# A minibinder against a Sen15 domain protein

A tyrosine, set on a strand among leucines, isoleucines and valines, marks the binding site on this target, a tRNA-splicing endonuclease subunit Sen15 domain-containing protein from Agaricomycetes.

Target sequence: MEAHATYPALAPFLPKYSPAAQGAAFQTYNDLLLSQRWADLQVRDLPACARCAFDGVPLNSGDNARATVVPCSLAETISLEWLDKAFEGVGRPERLYLAIVSDDSSVVYYKLTSGINKPPV

Starting minibinder, 91 residues: SNNYAFPRENIRRDPDGYRLDLSGFIPGAKDKSRAELIRMAEERAQIFYRAARDEFGPDEPITVQLDMSIDGRPQPLAAIVEGDRLRIVDR

A model of the two together, with the target as the first chain:
Amino acid sequence: MEAHATYPALAPFLPKYSPAAQGAAFQTYNDLLLSQRWADLQVRDLPACARCAFDGVPLNSGDNARATVVPCSLAETISLEWLDKAFEGVGRPERLYLAIVSDDSSVVYYKLTSGINKPPV
Amino acid sequence: SNNYAFPRENIRRDPDGYRLDLSGFIPGAKDKSRAELIRMAEERAQIFYRAARDEFGPDEPITVQLDMSIDGRPQPLAAIVEGDRLRIVDR
């Protein structure tokens, strides 16, 4: 809810999603903005994964290429199908990171790319 | 079958099973102990291990390797998870 301390850019999205997704989104946005200092940080909806996602220009990228980040909490369960839905939902960008956030507010980013086929059964 | 998000070099199928290789980076890692960094890597490797186990079935050997870049550190730490076993490779 907007009444609690949160970023205006996140406010349209937070009420729609679970507390775990909300917490992961807040901590990731905070880190990208204040610690990683990404430029032109934008928030977008990712309803297929019941969360928002972020896109912006990483600090010192050299080419000003944009990257996308999908936040996820350690408390959540993901699948390879979920990751594919995340990729598809954000437009299959060339630079995608999964941010995994713990209850202690620590964040780890994992680089993902599009185009992997599921191995044969 | 659905496609999924991992790049081809992150998922390998060889005679020994499936292998997931991931690159991660930890903000503020220089302020954390080695034991804390290992715990963070293991916790998160388990997420990917469980996702792979669910996808590939109960009987396939699955290895998750996390290569981590530590802020301001040129020597990445690698954590290797096979089920609930953890092995650390240091460079």

At the start, that tyrosine, target Tyr110, lay against binder Arg44, Phe48 and Leu66. Each step was compared with the reference, the best design up to that point. All structures and outcomes here were predicted by computation, and none was tested in the laboratory.

## Step 1. S23E

The mutation was S23E, in the binder's second strand, and the predicted hold on the target was tighter. Serine and glutamate both only grazed target Tyr109, Tyr110 and Lys111, so the contacts did not explain the gain, though attraction to the lysine may have helped. S23E was carried forward.

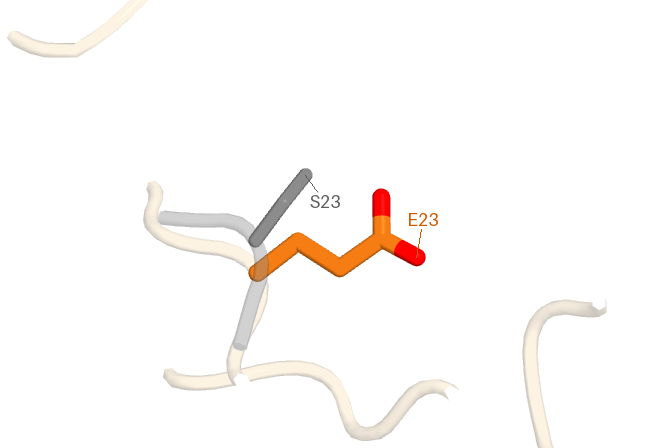
S23E, with no target residue near enough to draw; close-ups show old side chains in gray, new ones in orange and target residues in blue. Throughout, dashed lines are the polar contacts of just the one model drawn; some don't hold up in repeat predictions, and the text doesn't count them.

## Step 2. R13H and P27K

The binder bearing R13H and P27K was predicted to engage the target less tightly than the reference, and was dropped. In the first strand, histidine lost arginine's contacts with target Pro120 and Val121. The loop proline had rested against target Asp31, Gln36 and Tyr109, whereas lysine kept only Gln36. Either loss could have been responsible.

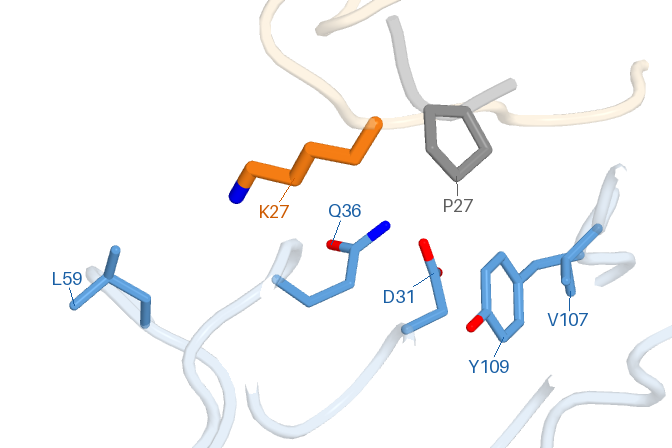
P27K beside target Asp31, Gln36, Val107 and Tyr109.

## Step 3. E23V and A51Y

Modelled binding under E23V and A51Y was greatly impaired, and neither was kept. Valine no longer reached target Lys111. In the binder's first helix, Ala51 had fitted against target Ile78 and Ser79, while tyrosine met only Ile78. The ring may have been too bulky, since binder Ile47 also lost target Ile78 and Ile100.

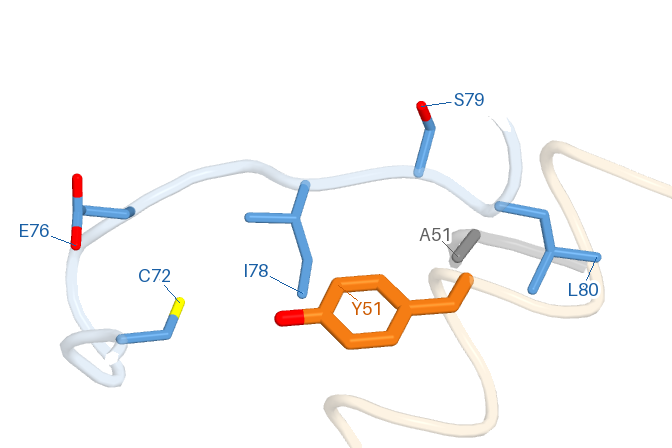
A51Y beside target Ile78, Ser79 and Leu80.

## Step 4. G28N and R44D

Once G28N and R44D were in the sequence, predicted affinity was higher. Binder Asn28 hydrogen-bonded to target Asp31 and Ser35, where the loop glycine had made no lasting contact. On the binder helix, Asp44 gave up arginine's hydrogen bonds to target Ile100 and Ser106 but formed one to Tyr110, whose hydroxyl suits a carboxylate. Both entered the reference, their contributions unresolved.

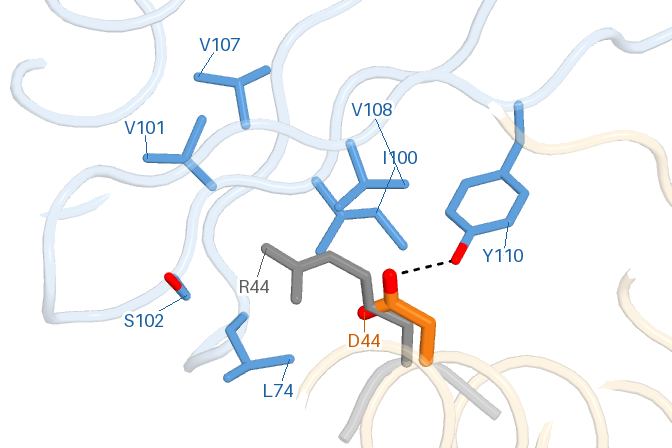
R44D among target Leu74, Ile100, Val108 and Tyr110.

## Step 5. E9S and D44I

The variant with E9S and D44I showed a large loss in computed affinity and was discarded. In a binder loop, Ser9 exchanged glutamate's packing against target Thr113 for a hydrogen bond to its backbone and contact with Gly115. Binder Ile44 touched target Ile100 and Val108 but lacked aspartate's bond to Tyr110, a plausible cause of the loss.

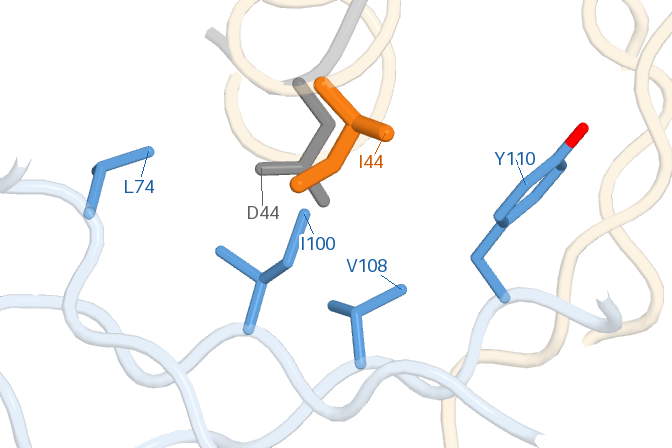
D44I among target Leu74, Ile100, Val108 and Tyr110.

## Step 6. Y4K and R8A

The predicted outcome for Y4K and R8A, relative to the reference, was a gain. In the binder's opening loop, Lys4 lost tyrosine's faint contacts, and Ala8 only skimmed the target where arginine had leaned on target Asn117. The benefit may have been indirect: binder Pro7 settled against target Leu83 and Asp84, and binder Glu9 paired its backbone with target Thr113. Both mutations were kept.

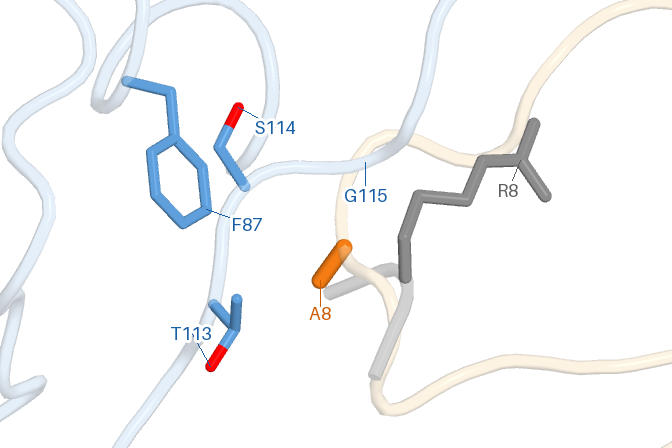
R8A near target Phe87, Thr113, Ser114 and Gly115, with the old binder laid onto the new pose.

## Step 7. N10H

With the loop mutation N10H, the modelled hold was neither tighter nor looser. Asparagine had hydrogen-bonded to the backbone of target Lys111 and Thr113. Histidine retained the Thr113 bond and the packing against target Leu112, which apparently sufficed. The reference kept asparagine.

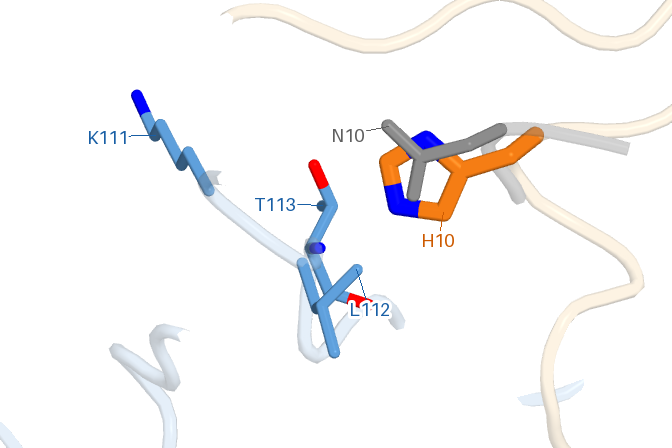
N10H beside target Lys111, Leu112 and Thr113.

## Step 8. E9Y and F56L

The binder carrying E9Y and F56L was expected to engage less tightly than the reference, and was set aside. Binder Tyr9 turned to target Leu83, abandoning the backbone bond to Thr113. On the helix, binder Leu56 lost phenylalanine's contact with target Leu80. Weaker backbone pairing, reduced nonpolar packing or both could have mattered.

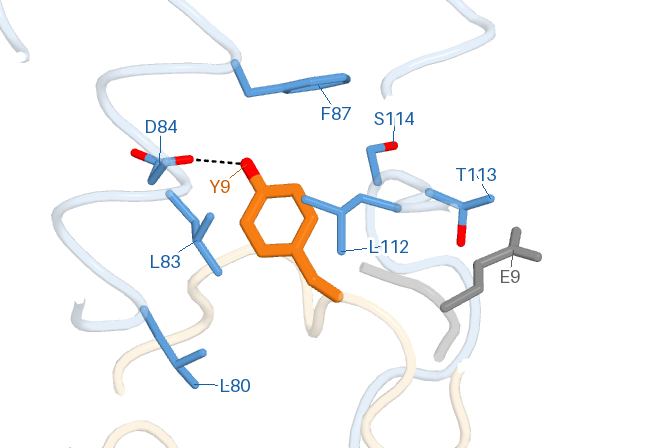
E9Y near target Leu83, Phe87 and Thr113, with the old binder laid onto the new pose.

## Step 9. A8Q

Predicted binding under A8Q was preserved. Glutamine lay against target Ser114 and Gly115, which alanine had only brushed, and hydrogen-bonded to the Gly115 backbone. Losses elsewhere, including binder Phe48 against target Ile78, may have offset this. Alanine stayed.

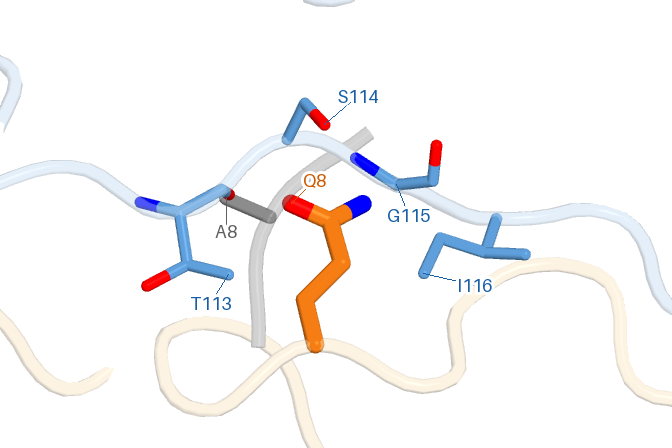
A8Q near target Ser114 and Gly115, with the old binder laid onto the new pose.

## Step 10. I47F

Once I47F was in the helix, computed affinity was higher. Phenylalanine met the same target residues as isoleucine, Leu74, Ile78 and Ile100, so its larger ring probably filled this hydrophobic patch more fully. Binder Phe6 and Glu55 also gained contacts with target Leu80. I47F joined the reference.

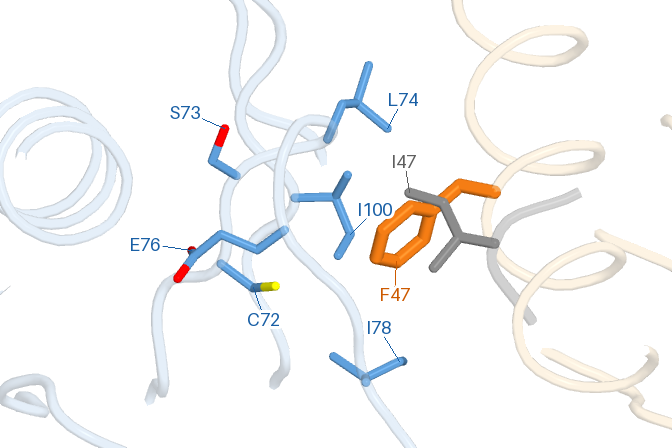
I47F among target Leu74, Ile78 and Ile100.

## Step 11. E23H and K32A

The variant with E23H and K32A showed a loss in predicted affinity and was not retained. In the reference, binder Glu23 now made both a salt bridge and a backbone hydrogen bond with target Lys111; histidine made neither. Binder loop position 32 had no stable contact before or after, making E23H the likelier, though unproven, cause.

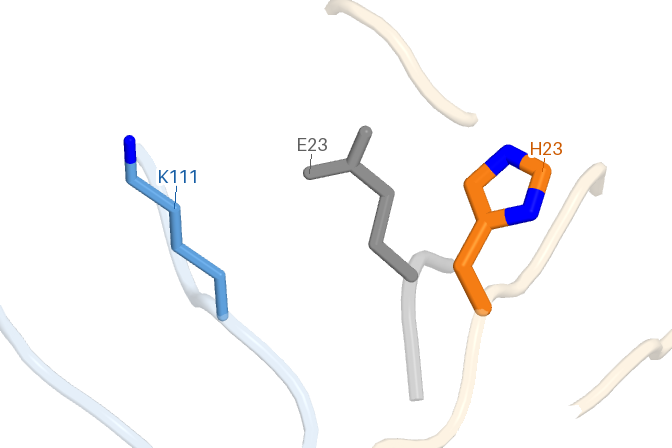
E23H beside target Lys111.

## Step 12. F25N and F47I

Against the reference, the modelled outcome for F25N and F47I was a loss, so neither was adopted. In the second strand, binder Asn25 preserved the backbone bond to target Tyr109, and binder Ile47 still touched target Leu74, Ile78 and Ile100. Undoing step 10 could account for the result, although F25N may have contributed.

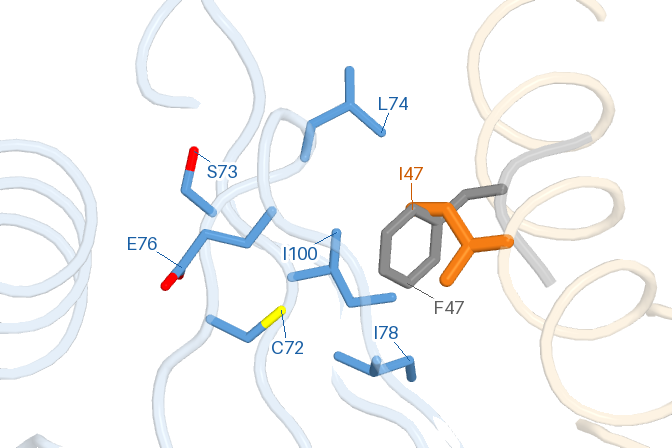
F47I among target Leu74, Ile78 and Ile100.

## Step 13. A5V and E23D

The mutations were A5V and E23D, and the predicted hold was about the same. Binder Val5 rested on target Ile116, which the loop alanine had scarcely reached. The shorter binder Asp23 lost the salt bridge to target Lys111 but retained the backbone bond and negative charge. The effects may have been small or have cancelled. The reference stood.

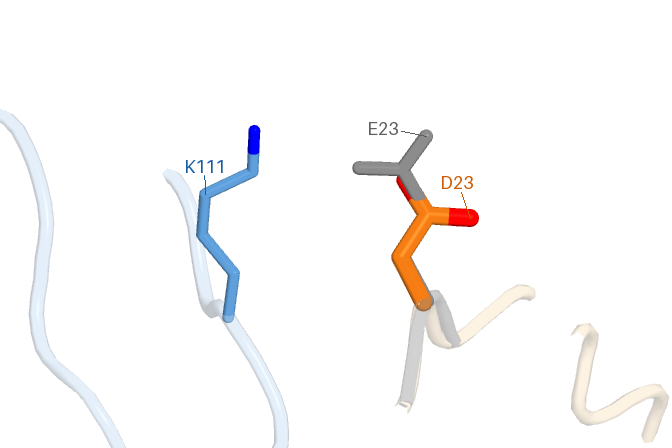
E23D beside target Lys111.

## Step 14. N28I and D44F

The binder bearing N28I and D44F was predicted to engage far less tightly than the reference, and was dropped. Its Ile28 touched target Ser35 in place of hydrogen-bonding to Asp31. Its Phe44 added packing against target Leu74 and Val108 but lost the Tyr110 bond, and the binder shifted. Nonpolar contact seemingly could not replace these polar anchors.

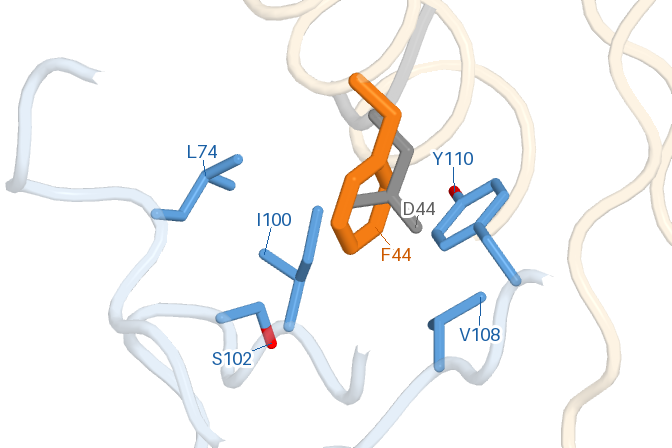
D44F among target Leu74, Ile100, Val108 and Tyr110.

## Step 15. F56W

Computed binding under F56W was preserved. Tryptophan lay against target Leu80 as phenylalanine had, suggesting that either aromatic side chain covered this leucine adequately. The reference kept phenylalanine.

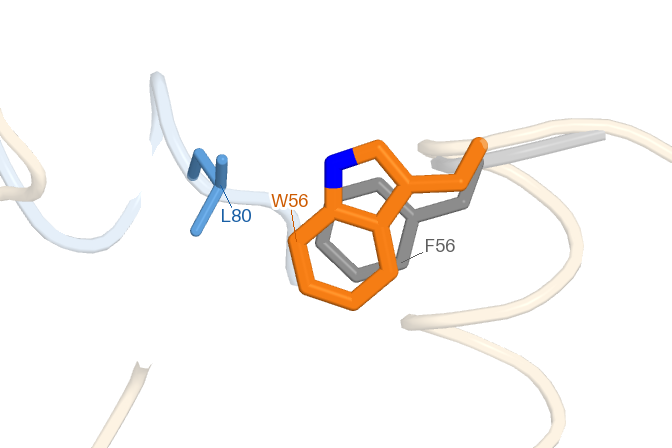
F56W beside target Leu80.

## Step 16. N10R and E23F

With N10R and E23F in the sequence, expected affinity was much lower, and both were discarded. Binder Arg10 lost asparagine's bonds to the backbone of target Lys111 and Thr113, while binder Phe23 lost both of glutamate's links to Lys111. The binder moved, perhaps because neighbouring attachments to one target strand failed together.

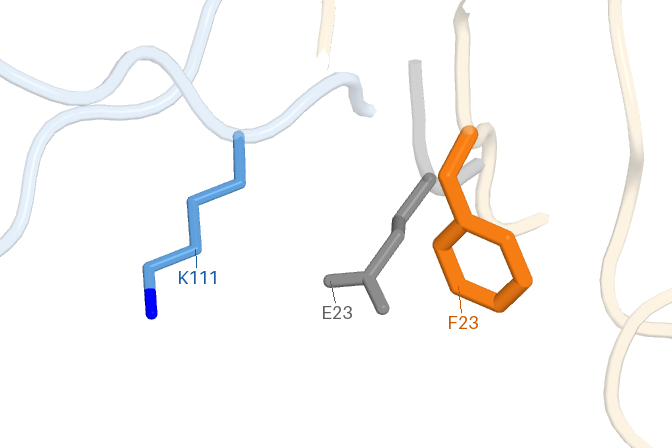
E23F beside target Lys111.

## Step 17. F48A and E55G

The variant with the helix mutations F48A and E55G showed a loss in modelled affinity and was not kept. Binder Phe48 had spanned target Ile78, Leu98, Ile100 and Tyr110, and alanine held none of them. Glycine gave up glutamate's packing and hydrogen bond with target Leu80. Both truncations plausibly reduced buried surface, and glycine may also have loosened the helix.

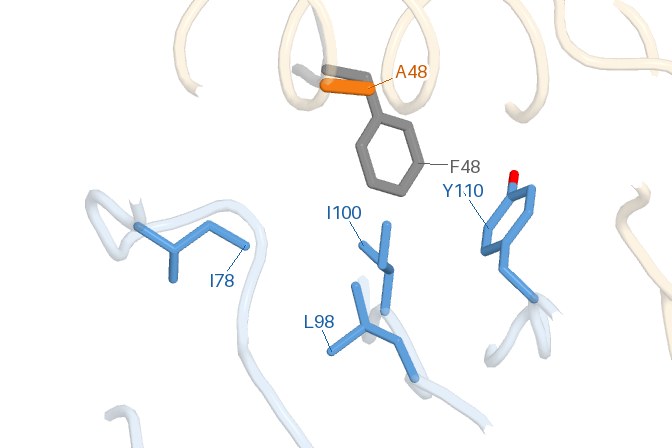
F48A among target Ile78, Leu98, Ile100 and Tyr110.

## Step 18. N10Q and D44W

The predicted outcome for N10Q and D44W was a large loss, leaving the reference unchanged. Binder Gln10, just one methylene longer than asparagine, lost its hold on target Lys111, Leu112 and Thr113. Binder Trp44 spread onto target Leu74, Ser102 and Val108 without aspartate's bond to Tyr110. The binder sat differently, possibly displaced by the bulky ring.

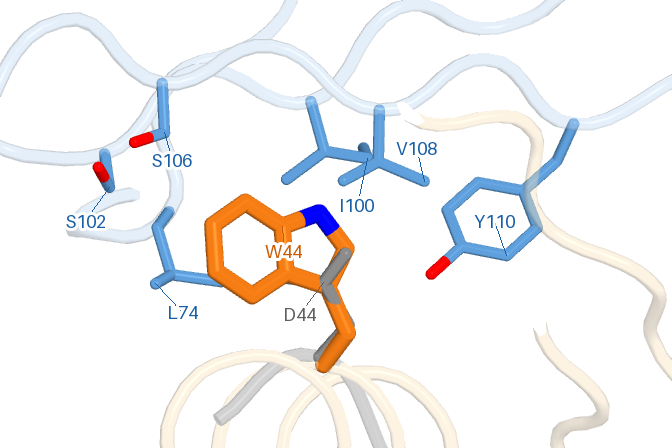
D44W among target Leu74, Ile100, Ser102, Val108 and Tyr110.

## Step 19. F25E

The mutation F25E left the computed hold neither tighter nor looser, and was not adopted. Glutamate kept the backbone bond to target Tyr109, suggesting that this position worked mainly through its main chain. Binder Glu23 lost both links to target Lys111, and the contacts did not clearly explain why that was tolerated.

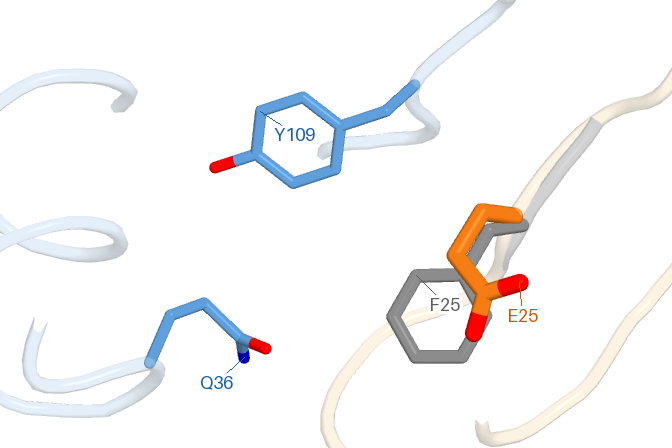
F25E beside target Gln36 and Tyr109.

## The best design

The design from step 10 ranked highest, with predicted binding far better than that of the start. It carried Y4K, R8A, S23E, G28N, R44D and I47F.

Final sequence: SNNKAFPAENIRRDPDGYRLDLEGFIPNAKDKSRAELIRMAEEDAQFFYRAARDEFGPDEPITVQLDMSIDGRPQPLAAIVEGDRLRIVDR

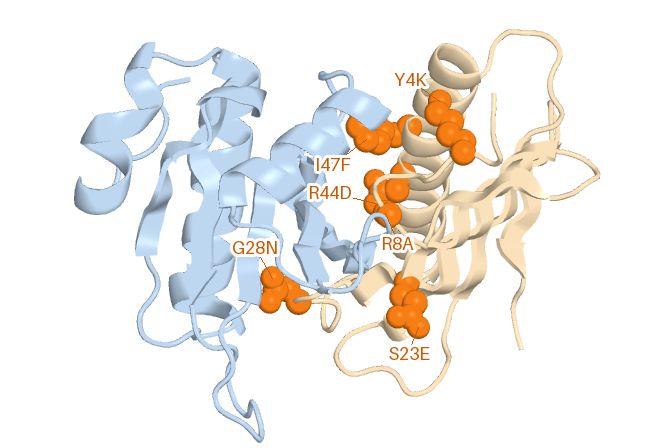
The whole final complex, with the target in pale blue, the binder in pale orange and side chains that differ from the start as orange spheres.

## What this target wants

The predictions favored hydrogen bonds along the backbone of target Tyr109, Lys111, Thr113 and Gly115, supplied by binder positions 7, 9, 10, 23 and 25. Asparagine or histidine suited position 10, an acidic residue suited 23, and 25 accepted phenylalanine or glutamate.

On the binder helix, they favored phenylalanines at 47 and 48 over the hydrophobic patch around target Ile78 and Ile100, and an aromatic residue at 56 against target Leu80. Binder Asp44 and Asn28, favored as a pair, supplied hydrogen bonds to target Tyr110 and Asp31, respectively.

The evidence on what to avoid came from paired mutations, so individual blame remained uncertain. The predictions disfavored variants with hydrophobic residues at binder position 44, arginine or glutamine at 10, valine, histidine or phenylalanine at 23, tyrosine at 51, or shortened side chains at 48 and 55.